# Redesigning a minibinder against a Type VI secretion protein

The target was a Type VI secretion protein from unclassified Alphaproteobacteria.

Target sequence, possibly a single domain: MLRATAPLVAISAMLSLACAPANARDCGTWNASMQELEEGRAMVASVCSDDDGGLSYLEARCFPPGLNIRFVPRDDGDYNNFKGDLIFETEQYHRLVFVTYEGLDGAFAAYLPFGHPAIEMMKGGKSIIVSAEGGTVPARSFKLGGTRQALEKLEKSCQR

Starting binder: DRRREREDLEDVKYYFDALIQLYKAKKAGEPNNEDIVYYIYKQLAALMKGLSEEDKERARERFEKKLEELDEGDRSKVIENYEEYVLLQ

Modelled complex:
């Protein structure tokens, strides 16, 4: 017969020091992984921006026959009812992408069918800037490292 | 601005193709897809509005060809919704 003598308290009262935003992460490479969304588990491909320390992000969710592309600038702007074009720009291409603002998530969202040139331009190049004409939405820069791999993994995951 | 980045005519093609694919897969009537089908029609309305009359005619011709890929019942639904959401806007 064996006795456990003393459980040691693992909880530290100093975890308040870990209040740094959980969004501070390496923004060098796109990642595609399963995430828990309000709609259930789904694969999400995303990258953060170094422009604000990794708080803002660009992400793709699969919604066949296309992708839901979401730009989240994490600014303090009030964009209720915003509908309009954002500029997606790389060194070689730029493209207007129509978005609507989803206030609950702070996201400018677009639906792009598979093969749409705006998806395809993100699969190449080194970086993309998302902005609005006249500066009405803050511009954010995103690296495109690993984008082809992440977006193609995402597309494959929902090809049915 | 005529750059209207990526000719709206080409974008119309991608949205028509997506709509047709949803119907051919028998997914357009599913509750999970109602919002995306409606979004596609609203996007088509916005894109068609920006086209020249010549490009509107090209888009219509392509649309009519794509509709031939659907059975008669689905084709009628698409035409009715297109008239309501795209033409009447």
């Amino acid at each position: 017969m064996l006795r456990a003598t003393a459980p040691l308290v693992a909880i530290s009262a100093m975890l308040s020091l870990a209040c740094a935003p959980a969004n501070a992460r390496d923004c060098g490479t796109w990642n595609a992984s399963m995430q828990e969304l309000e709609e259930g588990r789904a694969m999400v491909a995303s990258v953060c921006s170094d422009d604000d320390g990794g708080l803002s992000y660009l992400e793709a969710r699969c919604f066949p026959p296309g992708l839901n592309i979401r730009f989240v600038p994490r600014d303090d702007g009030d964009y209720n009812n915003f509908k309009g074009d954002l500029i997606f720009e790389t060194e070689q291409y730029h493209r207007l992408v129509f978005v609507t603002y989803e206030g609950l998530d702070g996201a400018f969202a677009a639906y792009l069918p598979f093969g749409h040139p705006a998806i395809e331009m993100m699969k190449g190049g080194k970086s993309i800037i998302v902005s609005a004409e006249g500066g009405t939405v803050p511009a954010r820069s995103f690296k495109l490292g690993g984008t082809r791999q992440a977006l193609e993994k995402l597309e494959k995951s929902c090809q049915r | 601005d005529r750059r209207r980045e990526r000719e709206d005519l080409e974008d119309v093609k991608y949205y028509f193709d997506a709509l047709i694919q949803l119907y051919k897969a028998k997914k357009a009537g599913e509750p999970n897809n109602e919002d995306i089908v409606y979004y596609i029609y609203k996007q088509l309305a916005a894109l068609m509005k920006g086209l020249s009359e010549e490009d509107k005619e090209r888009a219509r011709e392509r649309f009519e060809k794509k509709l031939e890929e659907l059975d008669e019942g689905d084709r009628s639904k698409v035409i009715e919704n297109y008239e309501e959401y795209v033409l009447l806007q």

All structures and binding outcomes here came from computation, not experiment.

## Tyr14 to Asn and Lys27 to Gln

On the binder's first helix, Tyr14 lay against the target's Pro113, Gly115, His116 and Pro117 and hydrogen-bonded to the Gly115 backbone. Lys27, in a binder loop, made no lasting contact.

The variant scored far below the starting design and had no reliable pose. Losing the ring's broad nonpolar surface was the likelier cause, though the swaps were not separated.

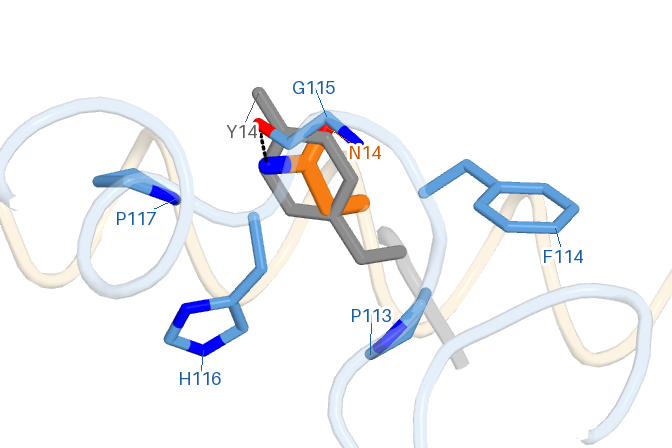
Tyr14 to Asn, with the old side chain gray, the new one orange and target residues Pro113 through Pro117 blue. In every panel, a dashed line is a polar contact in that particular model; the text goes by what most predictions agree on, which may be fewer bonds.

## Gln43 to Leu

Gln43, on the binder's second helix, rested on the target's Phe98. The calculation strongly disfavored leucine and could not place the binder with confidence. Leucine often suits an aromatic neighbor, so its branched shape may have been the problem.

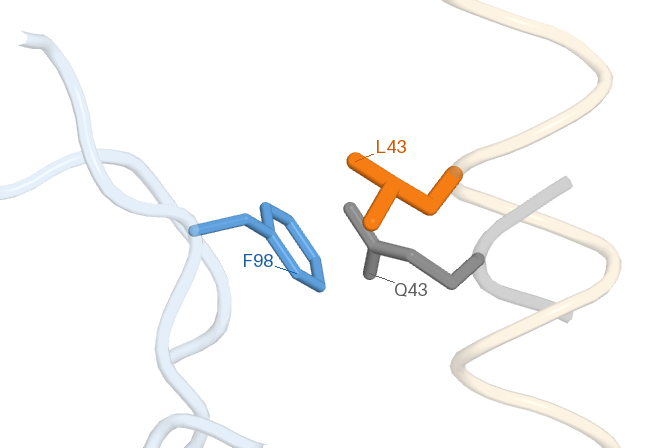
Gln43 to Leu beside the target's Phe98.

## Tyr14 to Val and Ala46 to His

Tyr14 covered the target's surface from Pro113 to Pro117, while Ala46, on the second helix, had no steady partner. This pair scored above the start and became the current lead.

Val14 touched the target's His116, His46 reached Phe98, and the binder's Arg4 settled against Leu96. Valine may have preserved nonpolar packing that asparagine could not, while histidine extended the interface, but neither could be credited alone.

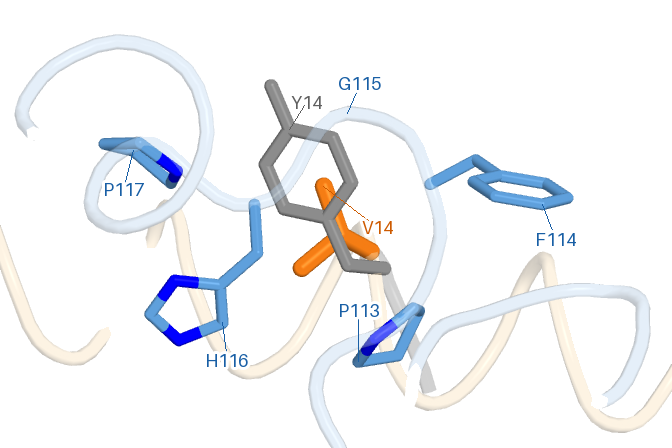
Tyr14 to Val with target residues Pro113 through Pro117.

## Glu10 to Tyr and Tyr15 to His

On the first helix, Glu10 only grazed the target's Arg95. Tyr15 hydrogen-bonded to the backbone of the target's Tyr111 and packed against Tyr111, Pro113 and His116.

The variant scored far below the current lead. No dependable pose emerged to show which swap mattered more.

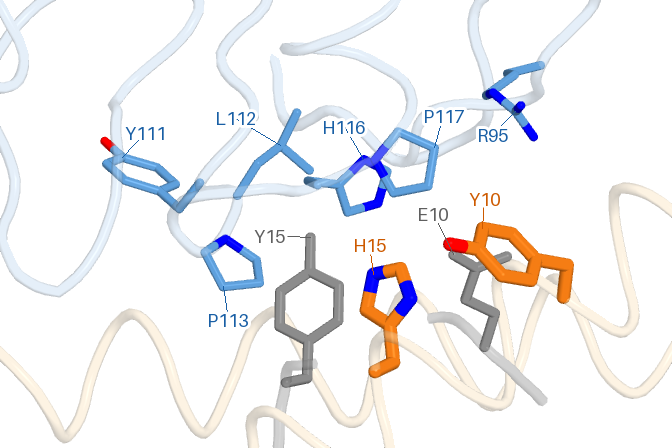
Glu10 to Tyr and Tyr15 to His near the target's Arg95, Tyr111, Pro113 and His116.

## Tyr15 to His

Here Tyr15, with its bond to the target's Tyr111 backbone, was swapped alone. The calculation disfavored it, though less severely than the pair.

The binder shifted, and His15 bonded to the target's His116 instead. The binder's Gln21 lost Pro65, and its Tyr39 lost a bond to the Phe98 backbone. Histidine was probably too short to stand in for tyrosine's hydroxyl.

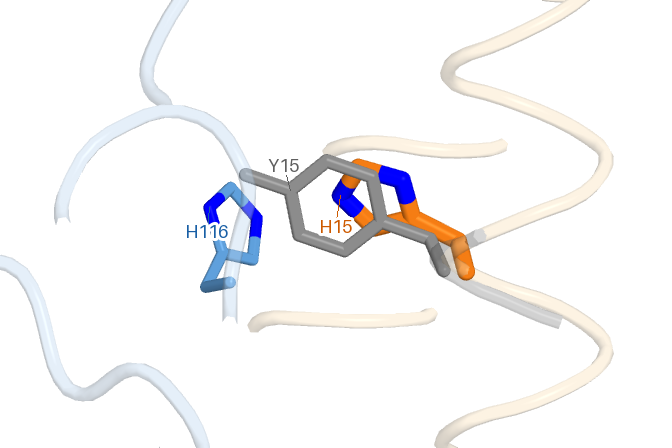
Tyr15 to His by the target's His116, with the old binder laid onto the new pose.

## Gln43 to Ala

This swap trimmed the binder glutamine facing the target's Phe98 to a methyl group. It scored above the current lead and was kept.

Ala43 still touched Phe98, and the binder's Lys42 joined it, although Val14 and Tyr15 lost contact with the target's His116. A smaller side chain may have let the second helix sit more comfortably against the ring.

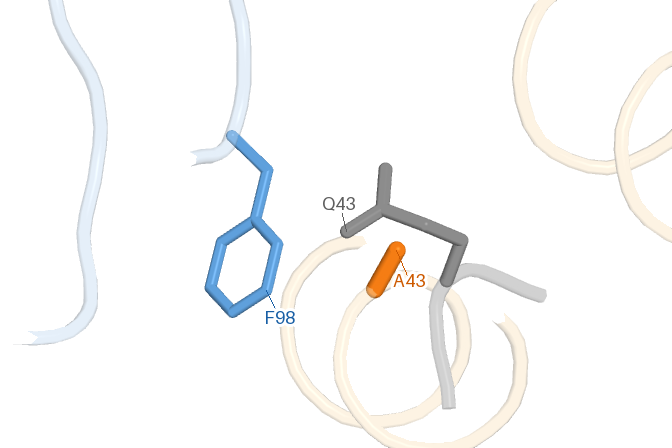
Gln43 to Ala next to the target's Phe98.

## Glu10 to Asp and Ile36 to Gln

Glu10 brushed the target's Arg95, and Ile36, on the second helix, packed against Phe63 and Tyr111. The variant scored about level with the current lead and was not kept.

Asp10 also scarcely reached Arg95. Gln36 retained both rings and bonded to the target's Pro64 backbone, but the binder's Tyr39 lost Phe98 and Ala110. Gains and losses may have canceled.

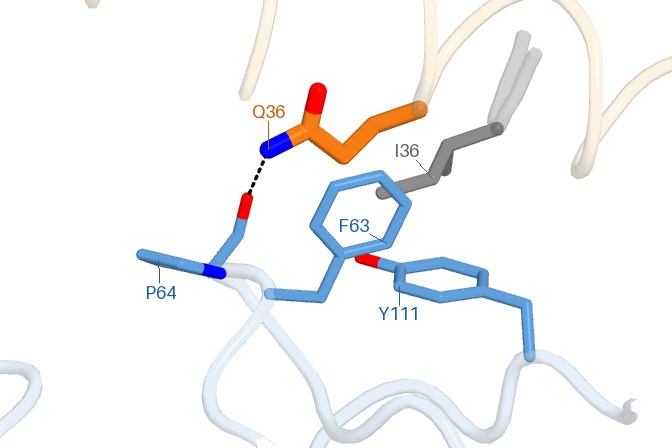
Ile36 to Gln among the target's Phe63, Pro64 and Tyr111.

## Ala18 to Leu and Ala43 to Lys

Two binder alanines grew: Ala18, against the target's Pro113, and Ala43, against Phe98. The calculation showed no real preference, so the current lead stayed.

In a shifted pose, Leu18 met the target's Phe63 and Pro65, and Lys43 still touched Phe98. The new packing was perhaps offset by lost contacts with Arg95 and Leu96, and by the binder's Asp35 approaching the target's like-charged Glu102.

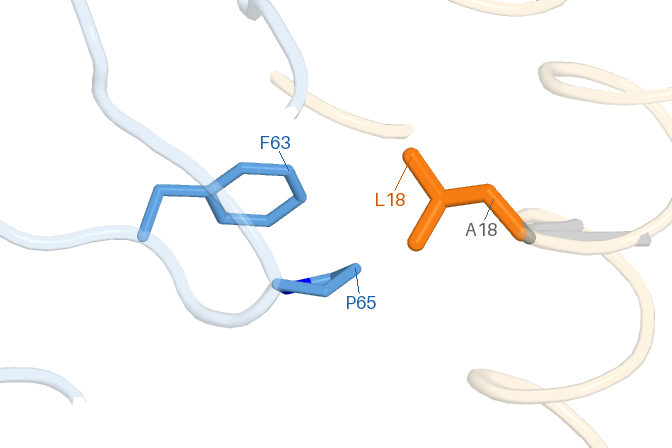
Ala18 to Leu with the target's Phe63 and Pro65, the old binder overlaid on the new pose.

## Ile40 to Leu and Ala43 to Leu

On the second helix, Ile40 leaned on the target's Tyr111 and Ala43 on Phe98. The double swap was strongly disfavored, leaving the binder's placement uncertain. This echoed the earlier leucine at position 43, so Leu40 was not necessarily at fault.

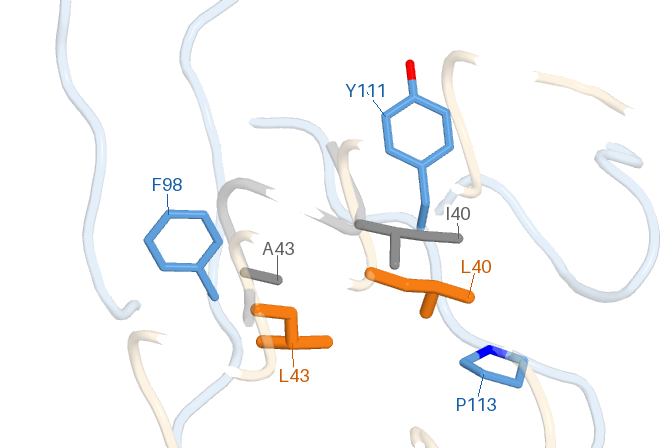
Ile40 to Leu and Ala43 to Leu near the target's Phe98, Tyr111 and Pro113.

## Arg4 to Ile

Early in the first helix, Arg4 formed a salt bridge with the target's Asp85 and touched Leu96. Isoleucine scored below the current lead. It kept the Leu96 contact, which pointed to the missing charge pair as the likely cost.

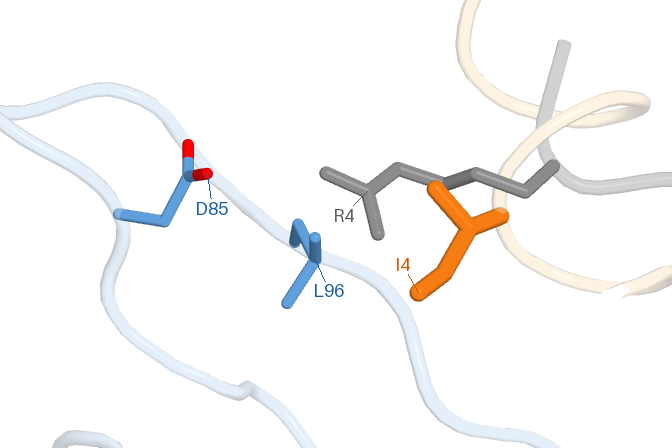
Arg4 to Ile with the target's Asp85 and Leu96.

## Asp11 to Asn

The binder's Asp11 made a salt bridge with the target's Arg95 and lay against His116. Its neutral counterpart scored far below the current lead.

Asn11 hydrogen-bonded to His116, but the bridge vanished, as did a bond from the binder's Glu7 backbone to Arg95. Since aspartate and asparagine are nearly the same size, charge was probably what counted.

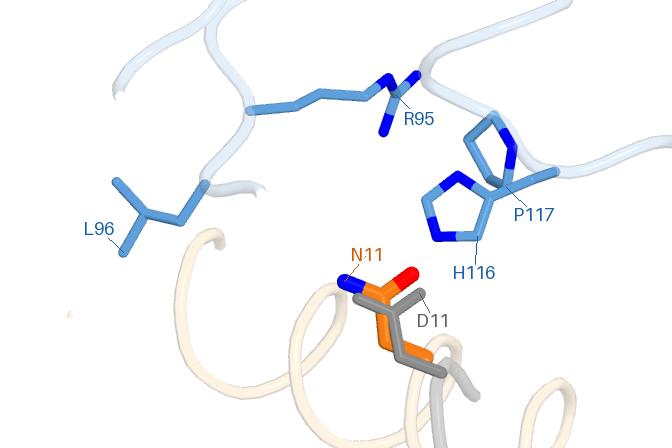
Asp11 to Asn amid the target's Arg95, Leu96, His116 and Pro117.

## Glu7 to Lys and Tyr15 to Arg

The binder's Glu7 held the target's Arg95 through packing and a backbone hydrogen bond, while Tyr15 engaged Tyr111 and Pro113.

The calculation heavily disfavored the pair and found no convincing pose. Added positive charge near Arg95, loss of the tyrosine, or both could have been responsible.

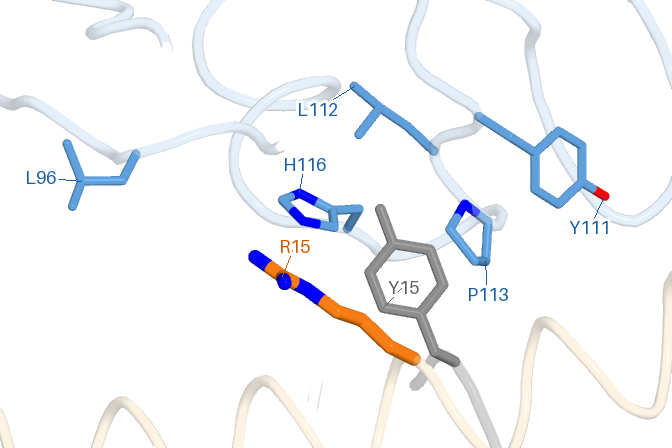
Tyr15 to Arg near the target's Tyr111, Pro113 and His116, with the variant laid onto the earlier pose.

## Glu7 to Trp and Ala18 to Trp

Tryptophans replaced two first-helix residues: Glu7, beside the target's Arg95, and Ala18, beside Pro113. The variant scored below the current lead.

Trp7 bonded to the target's Asp85 and Leu96 backbone and packed along Leu96 to Phe98, while Trp18 covered Pro65 and Tyr111 to Pro113. However, the binder moved, pulling its Tyr15 off Pro113 and Ile40 off Tyr111. The bulky rings seemingly displaced better packing than they supplied.

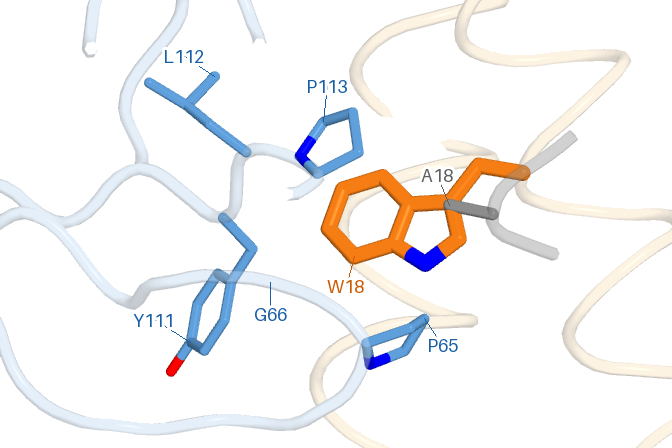
Ala18 to Trp by the target's Pro65, Tyr111, Leu112 and Pro113.

## Lys42 to Glu

Lys42, on the second helix, touched the target's Phe98. Reversing its charge was favored, and this variant became the current lead.

Glu42 kept Phe98 and formed a salt bridge with the target's Lys83, a plausible source of the gain. Elsewhere, the binder's Glu10 paired with Arg95, and its Val14 and Tyr15 regained His116.

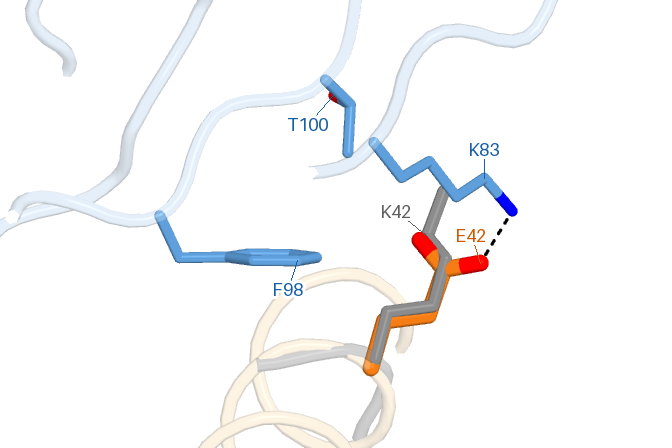
Lys42 to Glu with the target's Lys83, Phe98 and Thr100.

## Glu7 to Gln and Leu44 to Ile

Glu7 lay against the target's Arg95, whereas Leu44, on the second helix, had no consistent target contact. The variant scored above the current lead, and both swaps were carried forward.

Gln7 stayed on Arg95 and hydrogen-bonded to the target's His94 backbone, while Ile44 remained off the interface. An amide can donate a hydrogen bond where a carboxylate cannot, which may have helped, though an indirect effect of Ile44 was also possible.

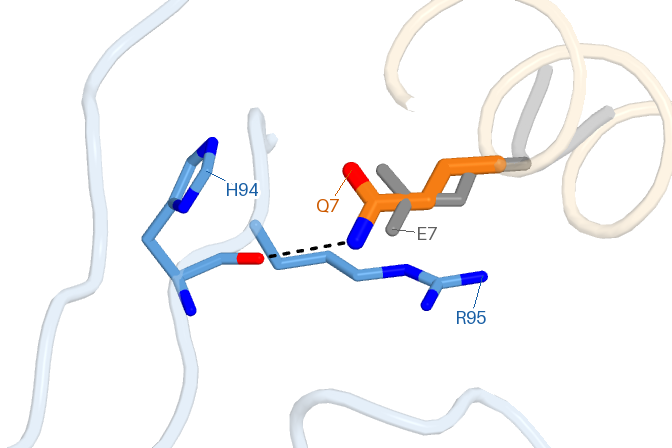
Glu7 to Gln beside the target's His94 and Arg95.

## Glu10 to Trp and Tyr39 to Phe

Glu10 now bridged to the target's Arg95. The binder's Tyr39 bonded to the Phe98 and Tyr111 backbones and packed against both residues and Ala110. The result was roughly a tie, leaving the current lead in place.

Trp10 reached the target's Pro117, and Phe39 added Val99 and Thr100 to its packing. Extra nonpolar contact may have compensated for the lost polar bonds.

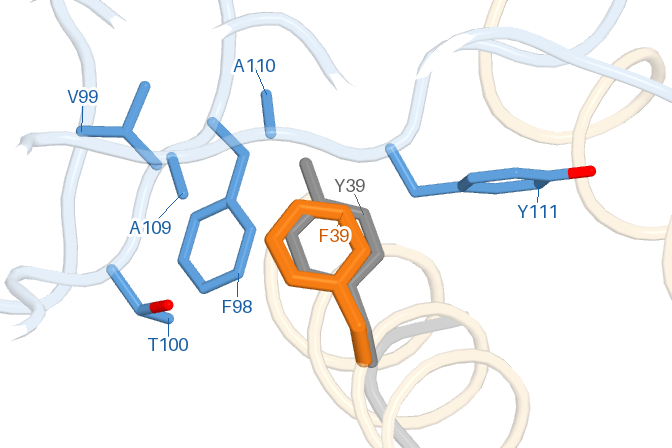
Tyr39 to Phe with target residues Phe98 to Thr100 and Ala109 to Tyr111.

## Glu10 to Ile and Ile36 to Leu

These swaps replaced Glu10, paired with the target's Arg95, and Ile36, which met Phe63 and Tyr111. The variant scored about the same as the current lead and was set aside.

Ile10 touched the target's Pro117, and Leu36 kept both aromatic partners. Packing again appeared to substitute for the salt bridge at position 10.

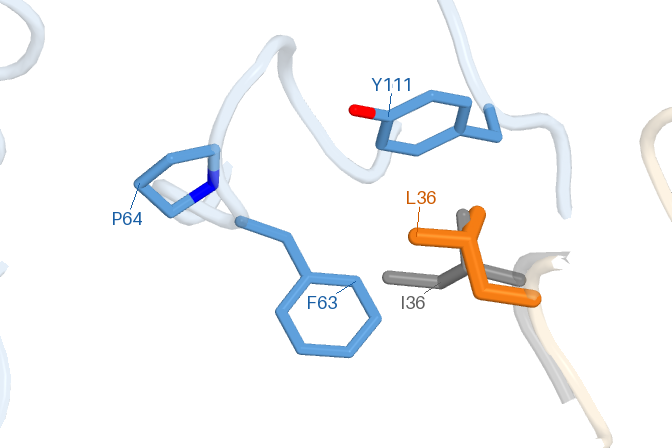
Ile36 to Leu against the target's Phe63, Pro64 and Tyr111.

## The final design

The best design scored far above the start and had a confidently predicted interface. It carried Glu7 to Gln, Tyr14 to Val, Lys42 to Glu, Gln43 to Ala, Leu44 to Ile and Ala46 to His.

Final binder: DRRRERQDLEDVKVYFDALIQLYKAKKAGEPNNEDIVYYIYEAIAHLMKGLSEEDKERARERFEKKLEELDEGDRSKVIENYEEYVLLQ

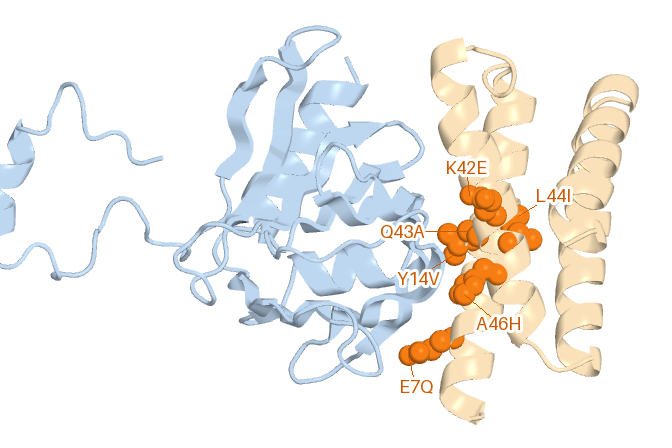
The final complex, with the target pale blue, the binder pale orange and the changed side chains as orange spheres.

## What this target wants from a binder

The predictions favored complementary charges: binder Asp11 facing the target's Arg95, Glu42 facing Lys83, and Arg4 near Asp85 and Leu96. They also favored tyrosine at binder position 15, spanning Pro113 and the Tyr111 backbone. Gln7 by His94, Val14 by His116, and His46 on Phe98 and Asp85 were favored too, though only within paired swaps.

The second helix covered the target's aromatic residues, Phe63, Phe98 and Tyr111, using Ile36, a ring at 39, Ile40 and a small Ala43. Binder positions 10 and 36 tolerated varied side chains.

The calculations argued against neutralizing Asp11, replacing Tyr15, putting isoleucine at 4 or leucine at 43, and pairing tryptophans at 7 and 18. Asparagine at 14 was probably another poor fit.